# Mutating a nanobody against a MarR-type protein

The starting design is a 118-residue nanobody that sits mainly against a helix and the neighbouring strands and loops of its target, an HTH MarR-type domain-containing protein from Victivallales.

Target: MGVDRTYAIRQHRRFMDSWFKLDRNYCRLLKRWDISINTLWVLEHLQRHPEGGEPAVLADQVNMLRQTMTLTLDQLEKRGYLCRTPHKTDRRRKIVTLTPPGQAFAAEVLDVVTGFELAAMEALTGEELEALVENSVKYQEAFEKSLESESKNGSGE

Starting nanobody: QVQLQESGGGLVQAGGSLRLSCAGSGRISDYDWMAWFRQAPGKEREFVSSISRNGDTTVYRDSVKGRFTIARDNAANAVYLQMNSLKPEDTAVYYCAAFSDKPGEWYWGQGTQVTVSS

Predicted structure:
Amino acid sequence: MGVDRTYAIRQHRRFMDSWFKLDRNYCRLLKRWDISINTLWVLEHLQRHPEGGEPAVLADQVNMLRQTMTLTLDQLEKRGYLCRTPHKTDRRRKIVTLTPPGQAFAAEVLDVVTGFELAAMEALTGEELEALVENSVKYQEAFEKSLESESKNGSGE
Amino acid sequence: QVQLQESGGGLVQAGGSLRLSCAGSGRISDYDWMAWFRQAPGKEREFVSSISRNGDTTVYRDSVKGRFTIARDNAANAVYLQMNSLKPEDTAVYYCAAFSDKPGEWYWGQGTQVTVSS
Repeated sequence: MGVDRTYAIRQHRRFMDSWFKLDRNYCRLLKRWDISINTLWVLEHLQRHPEGGEPAVLADQVNMLRQTMTLTLDQLEKRGYLCRTPHKTDRRRKIVTLTPPGQAFAAEVLDVVTGFELAAMEALTGEELEALVENSVKYQEAFEKSLESESKNGSGE
Repeated sequence: QVQLQESGGGLVQAGGSLRLSCAGSGRISDYDWMAWFRQAPGKEREFVSSISRNGDTTVYRDSVKGRFTIARDNAANAVYLQMNSLKPEDTAVYYCAAFSDKPGEWYWGQGTQVTVSS
């Protein structure tokens, strides 16, 4: 038997308020480099993949609209942080890669961001951190199951 | 296409220095950037430093600024990394790399081990 709905509604409000504050804190932190959270995830992905990737695949992997991805990549290219090159086997497709300045920029941003994230985790006890991670996974899996159930049956029963 | 071979790695005590060298079999002057990356056990390869073709622009990861100096000698076909004030967290395999703006690709050396004991 799950939680009572009235209690869930109260906790949902608190949960969403906390998420909103976290998003605002990320925006505040990233302002020092004049980038968005979307740009952060693009940099994180491309740093791990020096061989680069196709913009359409990258957009899918970071859950970004393709139009937004194009704008993000254009801004990074203008700043000298990435290059677009033809795909080796299909010259009509493009591969994006971080340049050496782009690698250094990504490293700087991600090191600072990770530092704030780890400091926040270290403010929790071991039990609190474990519960946060486990319950976050449980919540996301429950949400995913609800979406999948609606897709298969056409109703959210 | 350039072949890159690193040398100069080894074991050093914290606070010590090492100078890494990277020899190219092809002409490194054909590449817009030369760089160093490193990879510690169980971690992903990470950027350390880079230097432009004519040497006028150098870029460093923040954790090595002031301690490491990259240099490029196109005539000797070599790239160097002077590493001073070494720390245990600098322990890694160090890779020389070349980057060409066209086609926007990285080319990798074989790696040399650097171990910094505390």

Numbering runs sequentially along each chain, not by an antibody scheme. The nanobody's Trp33, Phe99 and Trp106 gather around the target's Pro100, while its Phe37, Phe47 and Val59 cover the target helix at Gln103 and Ala104. The backbone of its CDR3 loop hydrogen bonds to the target's Thr85 and Thr97, and its Arg61 and Glu105 form salt bridges with the target's Asp111 and Lys88.

All structures and effects on binding here are computed estimates, not measurements. Each mutant alters the nanobody and is compared with the baseline, the best design up to that point.

## Serine 50 to lysine, proline 103 to threonine

Is this pair's predicted effect on affinity enhancing, neutral or detrimental? Strongly detrimental.

In the baseline, Ser50 in CDR2 grazes the target's Pro100, and the backbone of Pro103 in CDR3 bonds to the target's Thr85. The mutant cannot be placed reliably. A long, charged lysine may fit poorly beside a nonpolar proline ring, but either mutation could be responsible. The starting design remains the baseline.

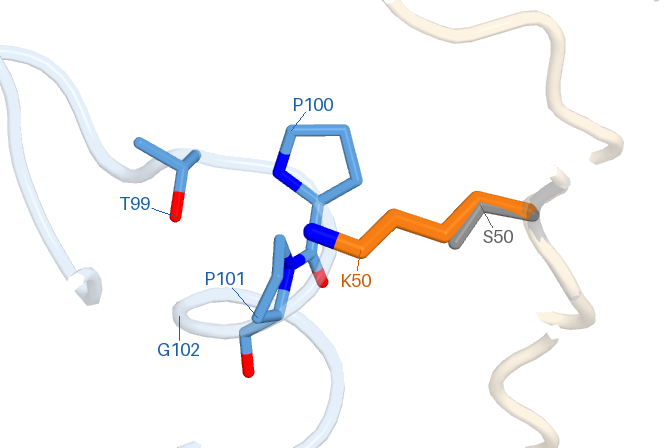
Serine 50 to lysine on the baseline's pose near target Pro100 and Pro101, with the old side chain gray, the new one orange and target residues blue. Here and below, any dashes link polar atoms that lie close in one sampled model; the discussion ignores those that don't recur across predictions.

## Aspartate 101 to threonine, proline 103 to serine

How is predicted binding affected by these CDR3 mutations? Positively, and the mutant becomes the baseline.

Asp101 only brushes the target's Cys83; threonine brushes its Thr85 too. Ser103 keeps proline's backbone bond to Thr85, while the nanobody's Trp106 loses a hydrogen bond to the target's Leu98 backbone. These contacts do not explain the gain, and neither mutation can be credited alone.

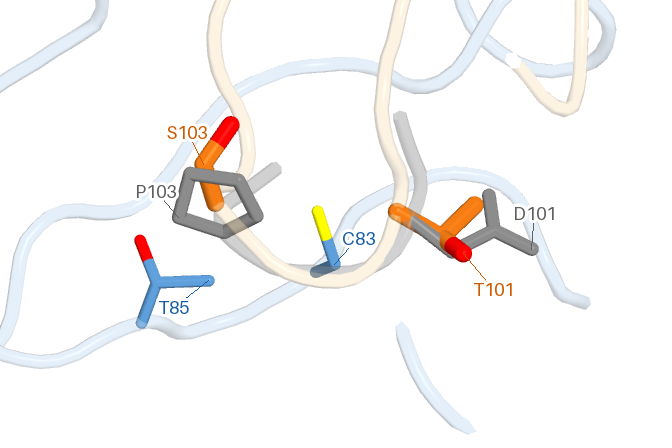
Aspartate 101 to threonine and proline 103 to serine, beside target Cys83 and Thr85.

## Valine 59 to asparagine

Would this CDR2 mutation be expected to help or hurt the interaction? Help, so it is carried forward.

Asparagine rests on the target's Ala104, as valine does. Elsewhere, the nanobody's Thr101 settles against the target's Cys83, and its Asp62 is no longer close to the target's Glu108. The benefit may be indirect, through snugger packing and less repulsion between negative charges.

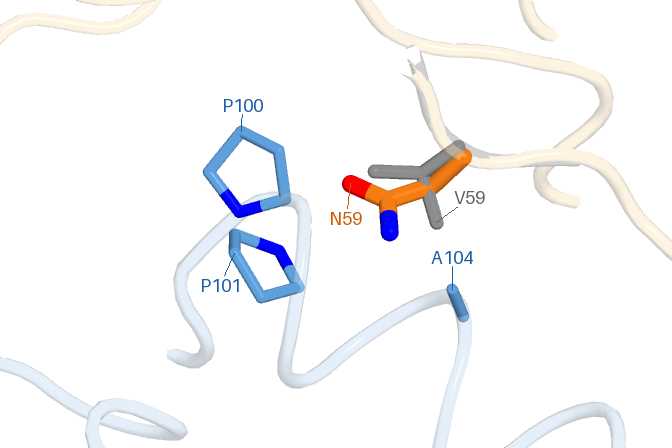
Valine 59 to asparagine, near target Pro100, Pro101 and Ala104.

## Serine 103 to threonine, glycine 104 to phenylalanine

Is this pair likely to improve, impair or maintain modelled binding? It likely impairs it severely, and is dropped.

In the baseline, these CDR3 residues bond through their backbones to the target's Thr85 and Thr97. Both bonds disappear. The new ring lies on the target's Cys83 and Thr85, while the nanobody's Phe99 and Thr101 lose their packing on Cys83. Phenylalanine plausibly crowds out its neighbours, though threonine may contribute.

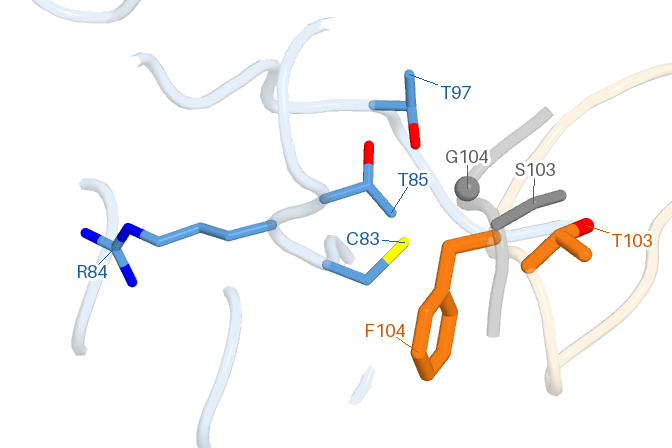
Serine 103 to threonine and glycine 104 to phenylalanine, beside target Cys83, Thr85 and Thr97.

## Glycine 104 to serine

How would you classify this mutation's predicted effect on affinity? Detrimental, so glycine stays.

Serine preserves the backbone bond to the target's Thr97 and adds packing on its Thr85, so no lost contact explains the decline. Perhaps the loop needs a backbone shape or close approach that is easiest without a side chain.

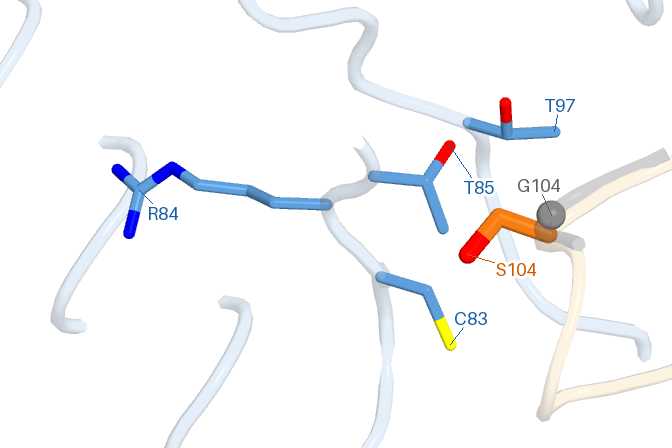
Glycine 104 to serine, near target Thr85 and Thr97.

## Serine 50 to leucine, lysine 102 to glutamine

What happens to predicted binding with these mutations? Very little, and the baseline stands.

Leucine turns serine's light touch on the target's Pro100 into real packing, and the nanobody's Phe47 gains contact with the target's Ala107. Glutamine, like lysine, only skims the target's Thr85. Position 50 apparently has room for a nonpolar side chain, but the extra contact brings no net gain here.

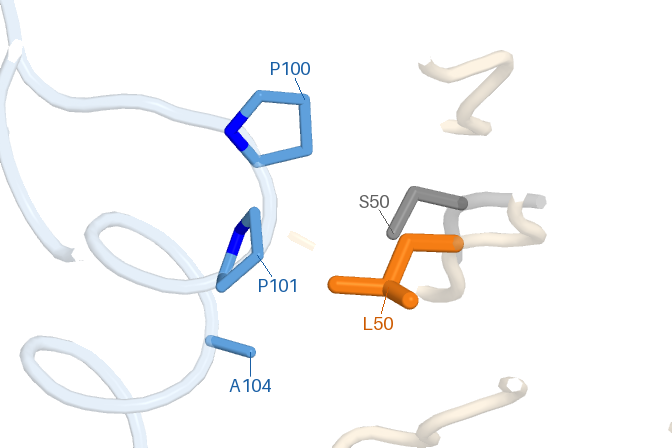
Serine 50 to leucine, near target Pro100, Pro101 and Ala104.

## Serine 103 to leucine

Should this mutation help or hurt the modelled interaction? Neither, really, so serine is retained.

The bond to the target's Thr85 survives, although the nanobody's Thr101 loosens from the target's Cys83. That bond uses the backbone of residue 103, which may be why such different side chains serve about equally well.

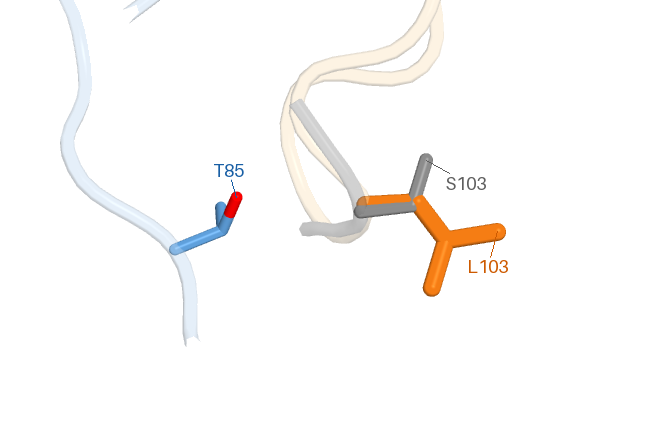
Serine 103 to leucine, beside target Thr85.

## Threonine 101 to lysine, tryptophan 106 to tyrosine

Would you estimate that this CDR3 pair improves, impairs or maintains predicted binding? It likely improves it, and both mutations join the baseline.

Lysine packs against the target's Cys83, as threonine does. Tyrosine keeps tryptophan's contacts with the target's Pro50 and Pro100, and adds hydrogen bonds to the backbone of its Leu98 and Thr99. An aromatic ring tipped with a hydroxyl suits a site offering both proline rings and backbone polar groups. This may explain the gain, although lysine could share the credit.

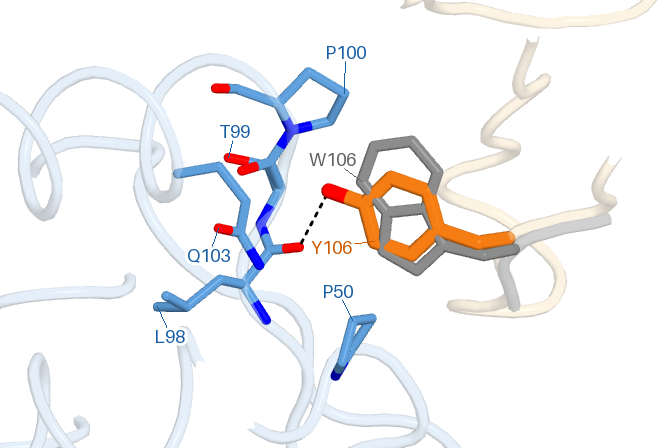
Tryptophan 106 to tyrosine, among target Pro50, Leu98, Thr99 and Pro100.

## Tyrosine 106 to proline

Is the computed effect on affinity enhancing, neutral or detrimental? Severely detrimental, and tyrosine is kept.

Tyrosine spans the target's Pro50 and Pro100 and bonds to the nearby backbone; with proline, no dependable pose emerges. Proline lacks both the aromatic face and the hydroxyl, and its rigidity may also distort CDR3.

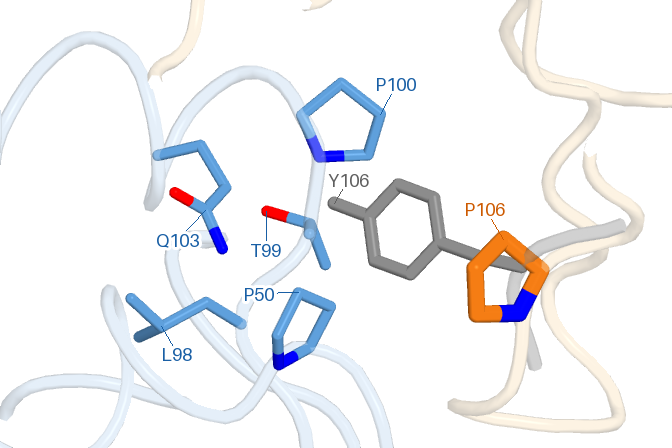
Tyrosine 106 to proline on the baseline's pose, near target Pro50, Leu98, Thr99 and Pro100.

## Asparagine 59 to leucine

How is predicted binding affected? It isn't, really, and asparagine stays.

Leucine keeps the contact with the target's Ala104 and also reaches its Pro101. Polar asparagine and nonpolar leucine have similar shapes, whereas the original valine branches closer to the backbone, so shape may matter more than polarity here.

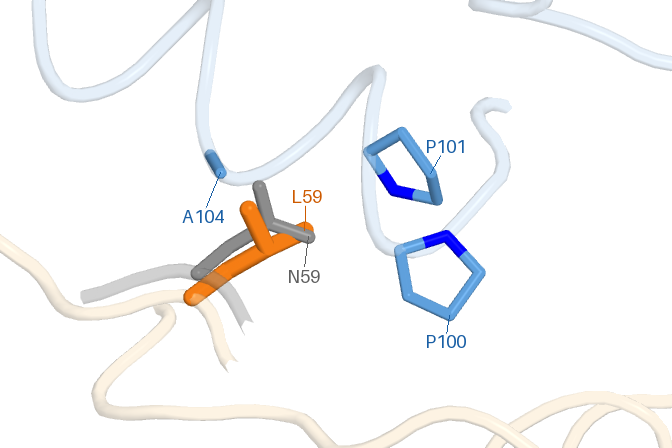
Asparagine 59 to leucine, near target Pro101 and Ala104.

## Tryptophan 33 to leucine, lysine 101 to glycine

Is this pair predicted to help or hurt the interaction? Hurt, badly, so neither mutation is kept.

In the baseline, Trp33 in CDR1 covers the target's Pro100 and Pro101, and Lys101 leans on the target's Cys83. The mutant has no trustworthy pose. Leucine offers less surface than tryptophan and glycine offers no side chain, so either loss could matter.

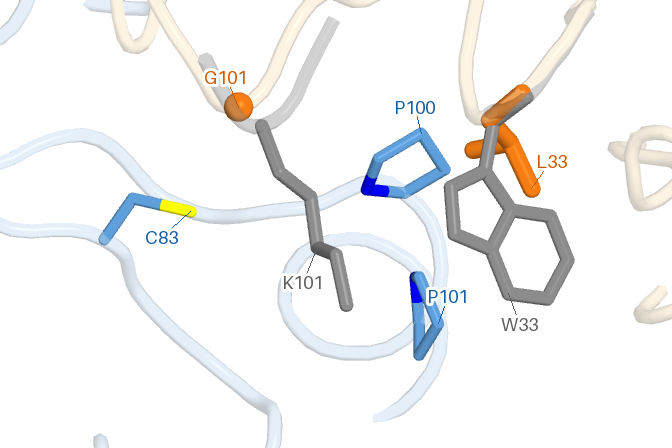
Tryptophan 33 to leucine and lysine 101 to glycine on the baseline's pose, near target Cys83, Pro100 and Pro101.

## Phenylalanine 99 to leucine, glycine 104 to proline

Do these CDR3 mutations improve, impair or maintain modelled binding? They likely impair it greatly, and are discarded.

Phe99 packs against the target's Cys83, Thr99 and Pro100, whereas leucine only grazes the stretch from Thr97 to Pro100. Proline keeps glycine's bond to the target's Thr97 and meets its Lys88 and Ile95. The nanobody's Trp33, Ser50 and Tyr106 gain packing, but its Ser103 and Tyr106 lose their bonds to the target's Thr85 and Thr99, respectively. The new contacts apparently cannot compensate for the missing ring and bonds.

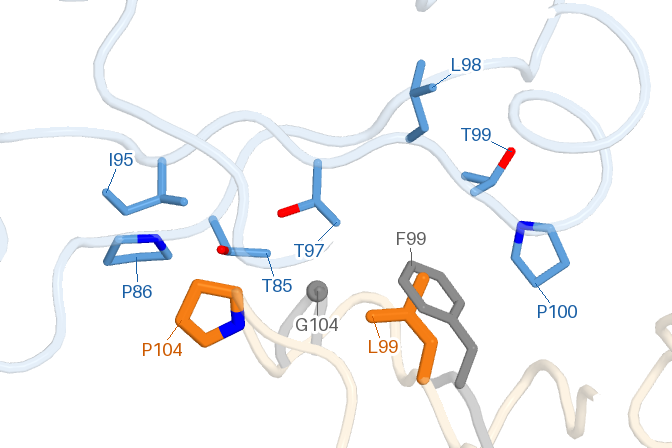
Phenylalanine 99 to leucine and glycine 104 to proline, near target Thr85, Ile95, Thr97 and Pro100.

## Serine 50 to aspartate

How would you classify this mutation's expected effect on affinity? Strongly detrimental, and the baseline holds.

Serine lightly touches the target's Pro100, but aspartate finds no consistent partner, and the nanobody's Arg61 stops packing on the target's Ala107. Burying a negative charge beside a proline probably costs hydration that nothing repays.

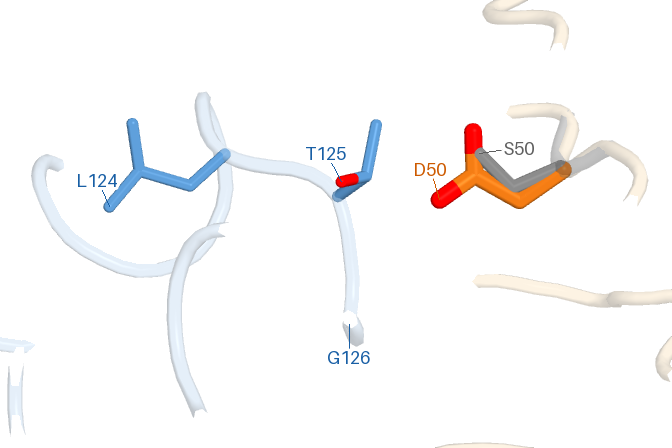
Serine 50 to aspartate, with the old binder laid onto the new pose, near target Leu124, Thr125 and Gly126.

## Phenylalanine 99 to histidine, tyrosine 106 to tryptophan

What does this pair do to predicted binding? It weakens it sharply, and is set aside.

Histidine retains phenylalanine's contacts with the target's Thr99 and Pro100 but loses Cys83. Tryptophan still meets the target's Pro50 and Pro100 and bonds to its Leu98 backbone, but lacks tyrosine's bond to Thr99. Earlier baselines accommodate tryptophan, which casts suspicion on the smaller, more polar histidine without isolating it.

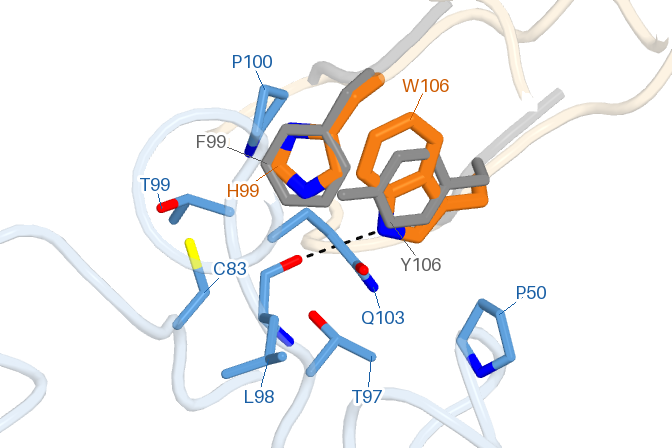
Phenylalanine 99 to histidine and tyrosine 106 to tryptophan, among target Pro50, Cys83, Thr99 and Pro100.

## Serine 50 to histidine

Would this mutation help or hurt the computed interaction? Hurt, considerably, so serine stays.

Serine sits just within reach of the target's Pro100; with histidine, the nanobody's placement becomes uncertain. Since leucine is tolerated, size alone is an unlikely cause. Together with the lysine and aspartate mutants, this suggests a spot that excludes charged or bulky polar groups.

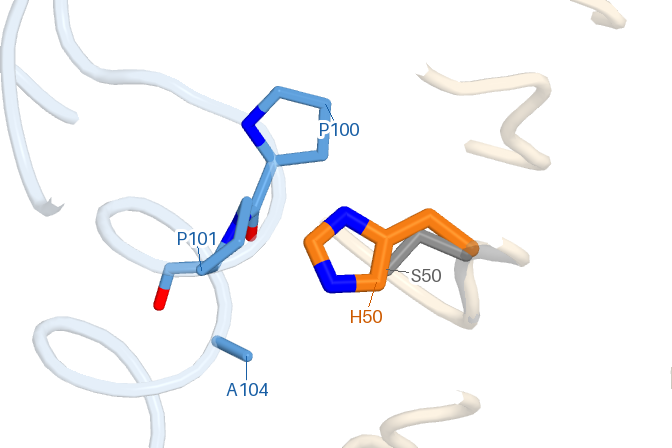
Serine 50 to histidine on the baseline's pose, near target Pro100, Pro101 and Ala104.

## Phenylalanine 99 to histidine, lysine 101 to isoleucine

Is modelled binding improved, impaired or maintained by this pair? Likely much impaired, leaving the baseline unchanged.

Both original residues pack on the target's Cys83, but neither replacement holds a stable contact, and the pose shifts. The nanobody's Tyr106 loses the target's Pro50 and its bond to Thr99, while its Arg61 stops packing on the target's Ala107. Histidine 99 is again a suspect, though isoleucine may contribute.

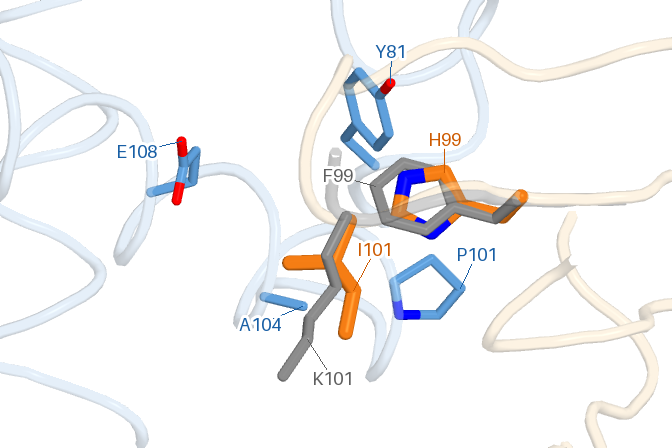
Phenylalanine 99 to histidine and lysine 101 to isoleucine, with the old binder laid onto the new pose, near target Tyr81, Pro101, Ala104 and Glu108.

## Lysine 102 to asparagine, tyrosine 106 to asparagine

Is this pair's predicted effect on affinity enhancing, neutral or detrimental? Strongly detrimental, so it is not adopted.

Residue 102 skims the target's Thr85 either way. Asn106 merely brushes the target's Pro50, giving up tyrosine's packing and hydrogen bonds, and the nanobody's Asp62 again approaches the target's like-charged Glu108. Asparagine is probably too short to replace tyrosine, making 106 the likelier cause.

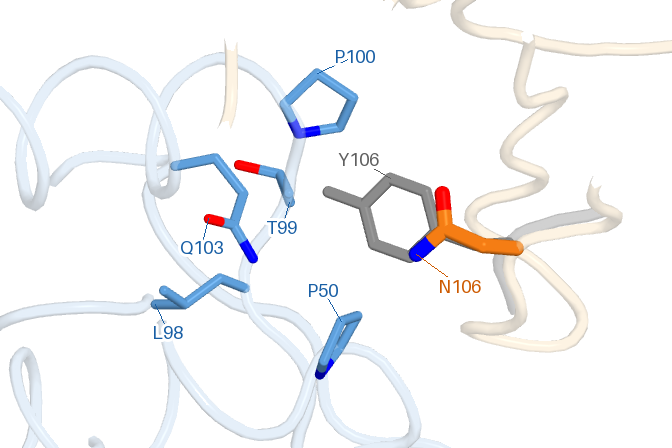
Tyrosine 106 to asparagine, near target Pro50, Leu98, Thr99 and Pro100.

## The resulting design and what the target wants

The best design carries valine 59 to asparagine, aspartate 101 to lysine, proline 103 to serine and tryptophan 106 to tyrosine. It has a confidently modelled interface and is predicted to bind far better than the start.

Final nanobody: QVQLQESGGGLVQAGGSLRLSCAGSGRISDYDWMAWFRQAPGKEREFVSSISRNGDTTNYRDSVKGRFTIARDNAANAVYLQMNSLKPEDTAVYYCAAFSKKSGEYYWGQGTQVTVSS

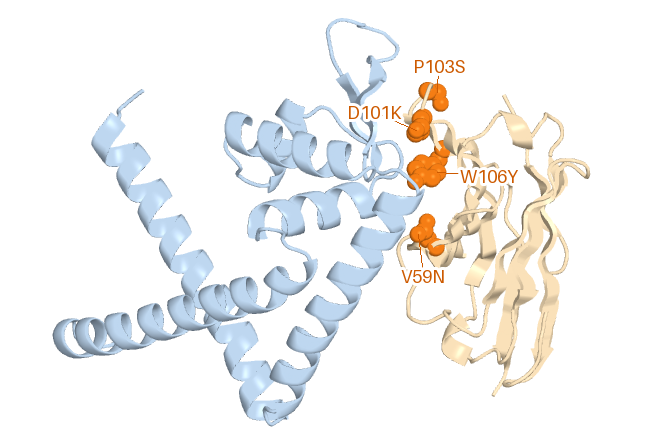
The final complex, with the target pale blue, the nanobody pale orange and side chains that differ from the start as orange spheres.

The predictions favor aromatic side chains around the target's Pro100: the nanobody's Trp33, Phe99 and Tyr106, the last also bonding to the target's backbone. The evidence for positions 33 and 99 comes only from paired mutations. In CDR3 they favor glycine at 104, a backbone bond from 103 to the target's Thr85, and a side chain at 101, such as lysine, that reaches the target's Cys83. Asparagine or leucine suits position 59, and serine or leucine suits 50. The nanobody's framework contacts and the salt bridges from its Arg61 and Glu105 persist in the final design, but are not tested by mutation.

The predictions argue against charged or bulky polar residues at 50, side chains at 104, histidine at 99 and small replacements for the aromatic rings. Added contacts alone do not reliably improve predicted binding, especially when they come at the cost of CDR3's hydrogen bonds.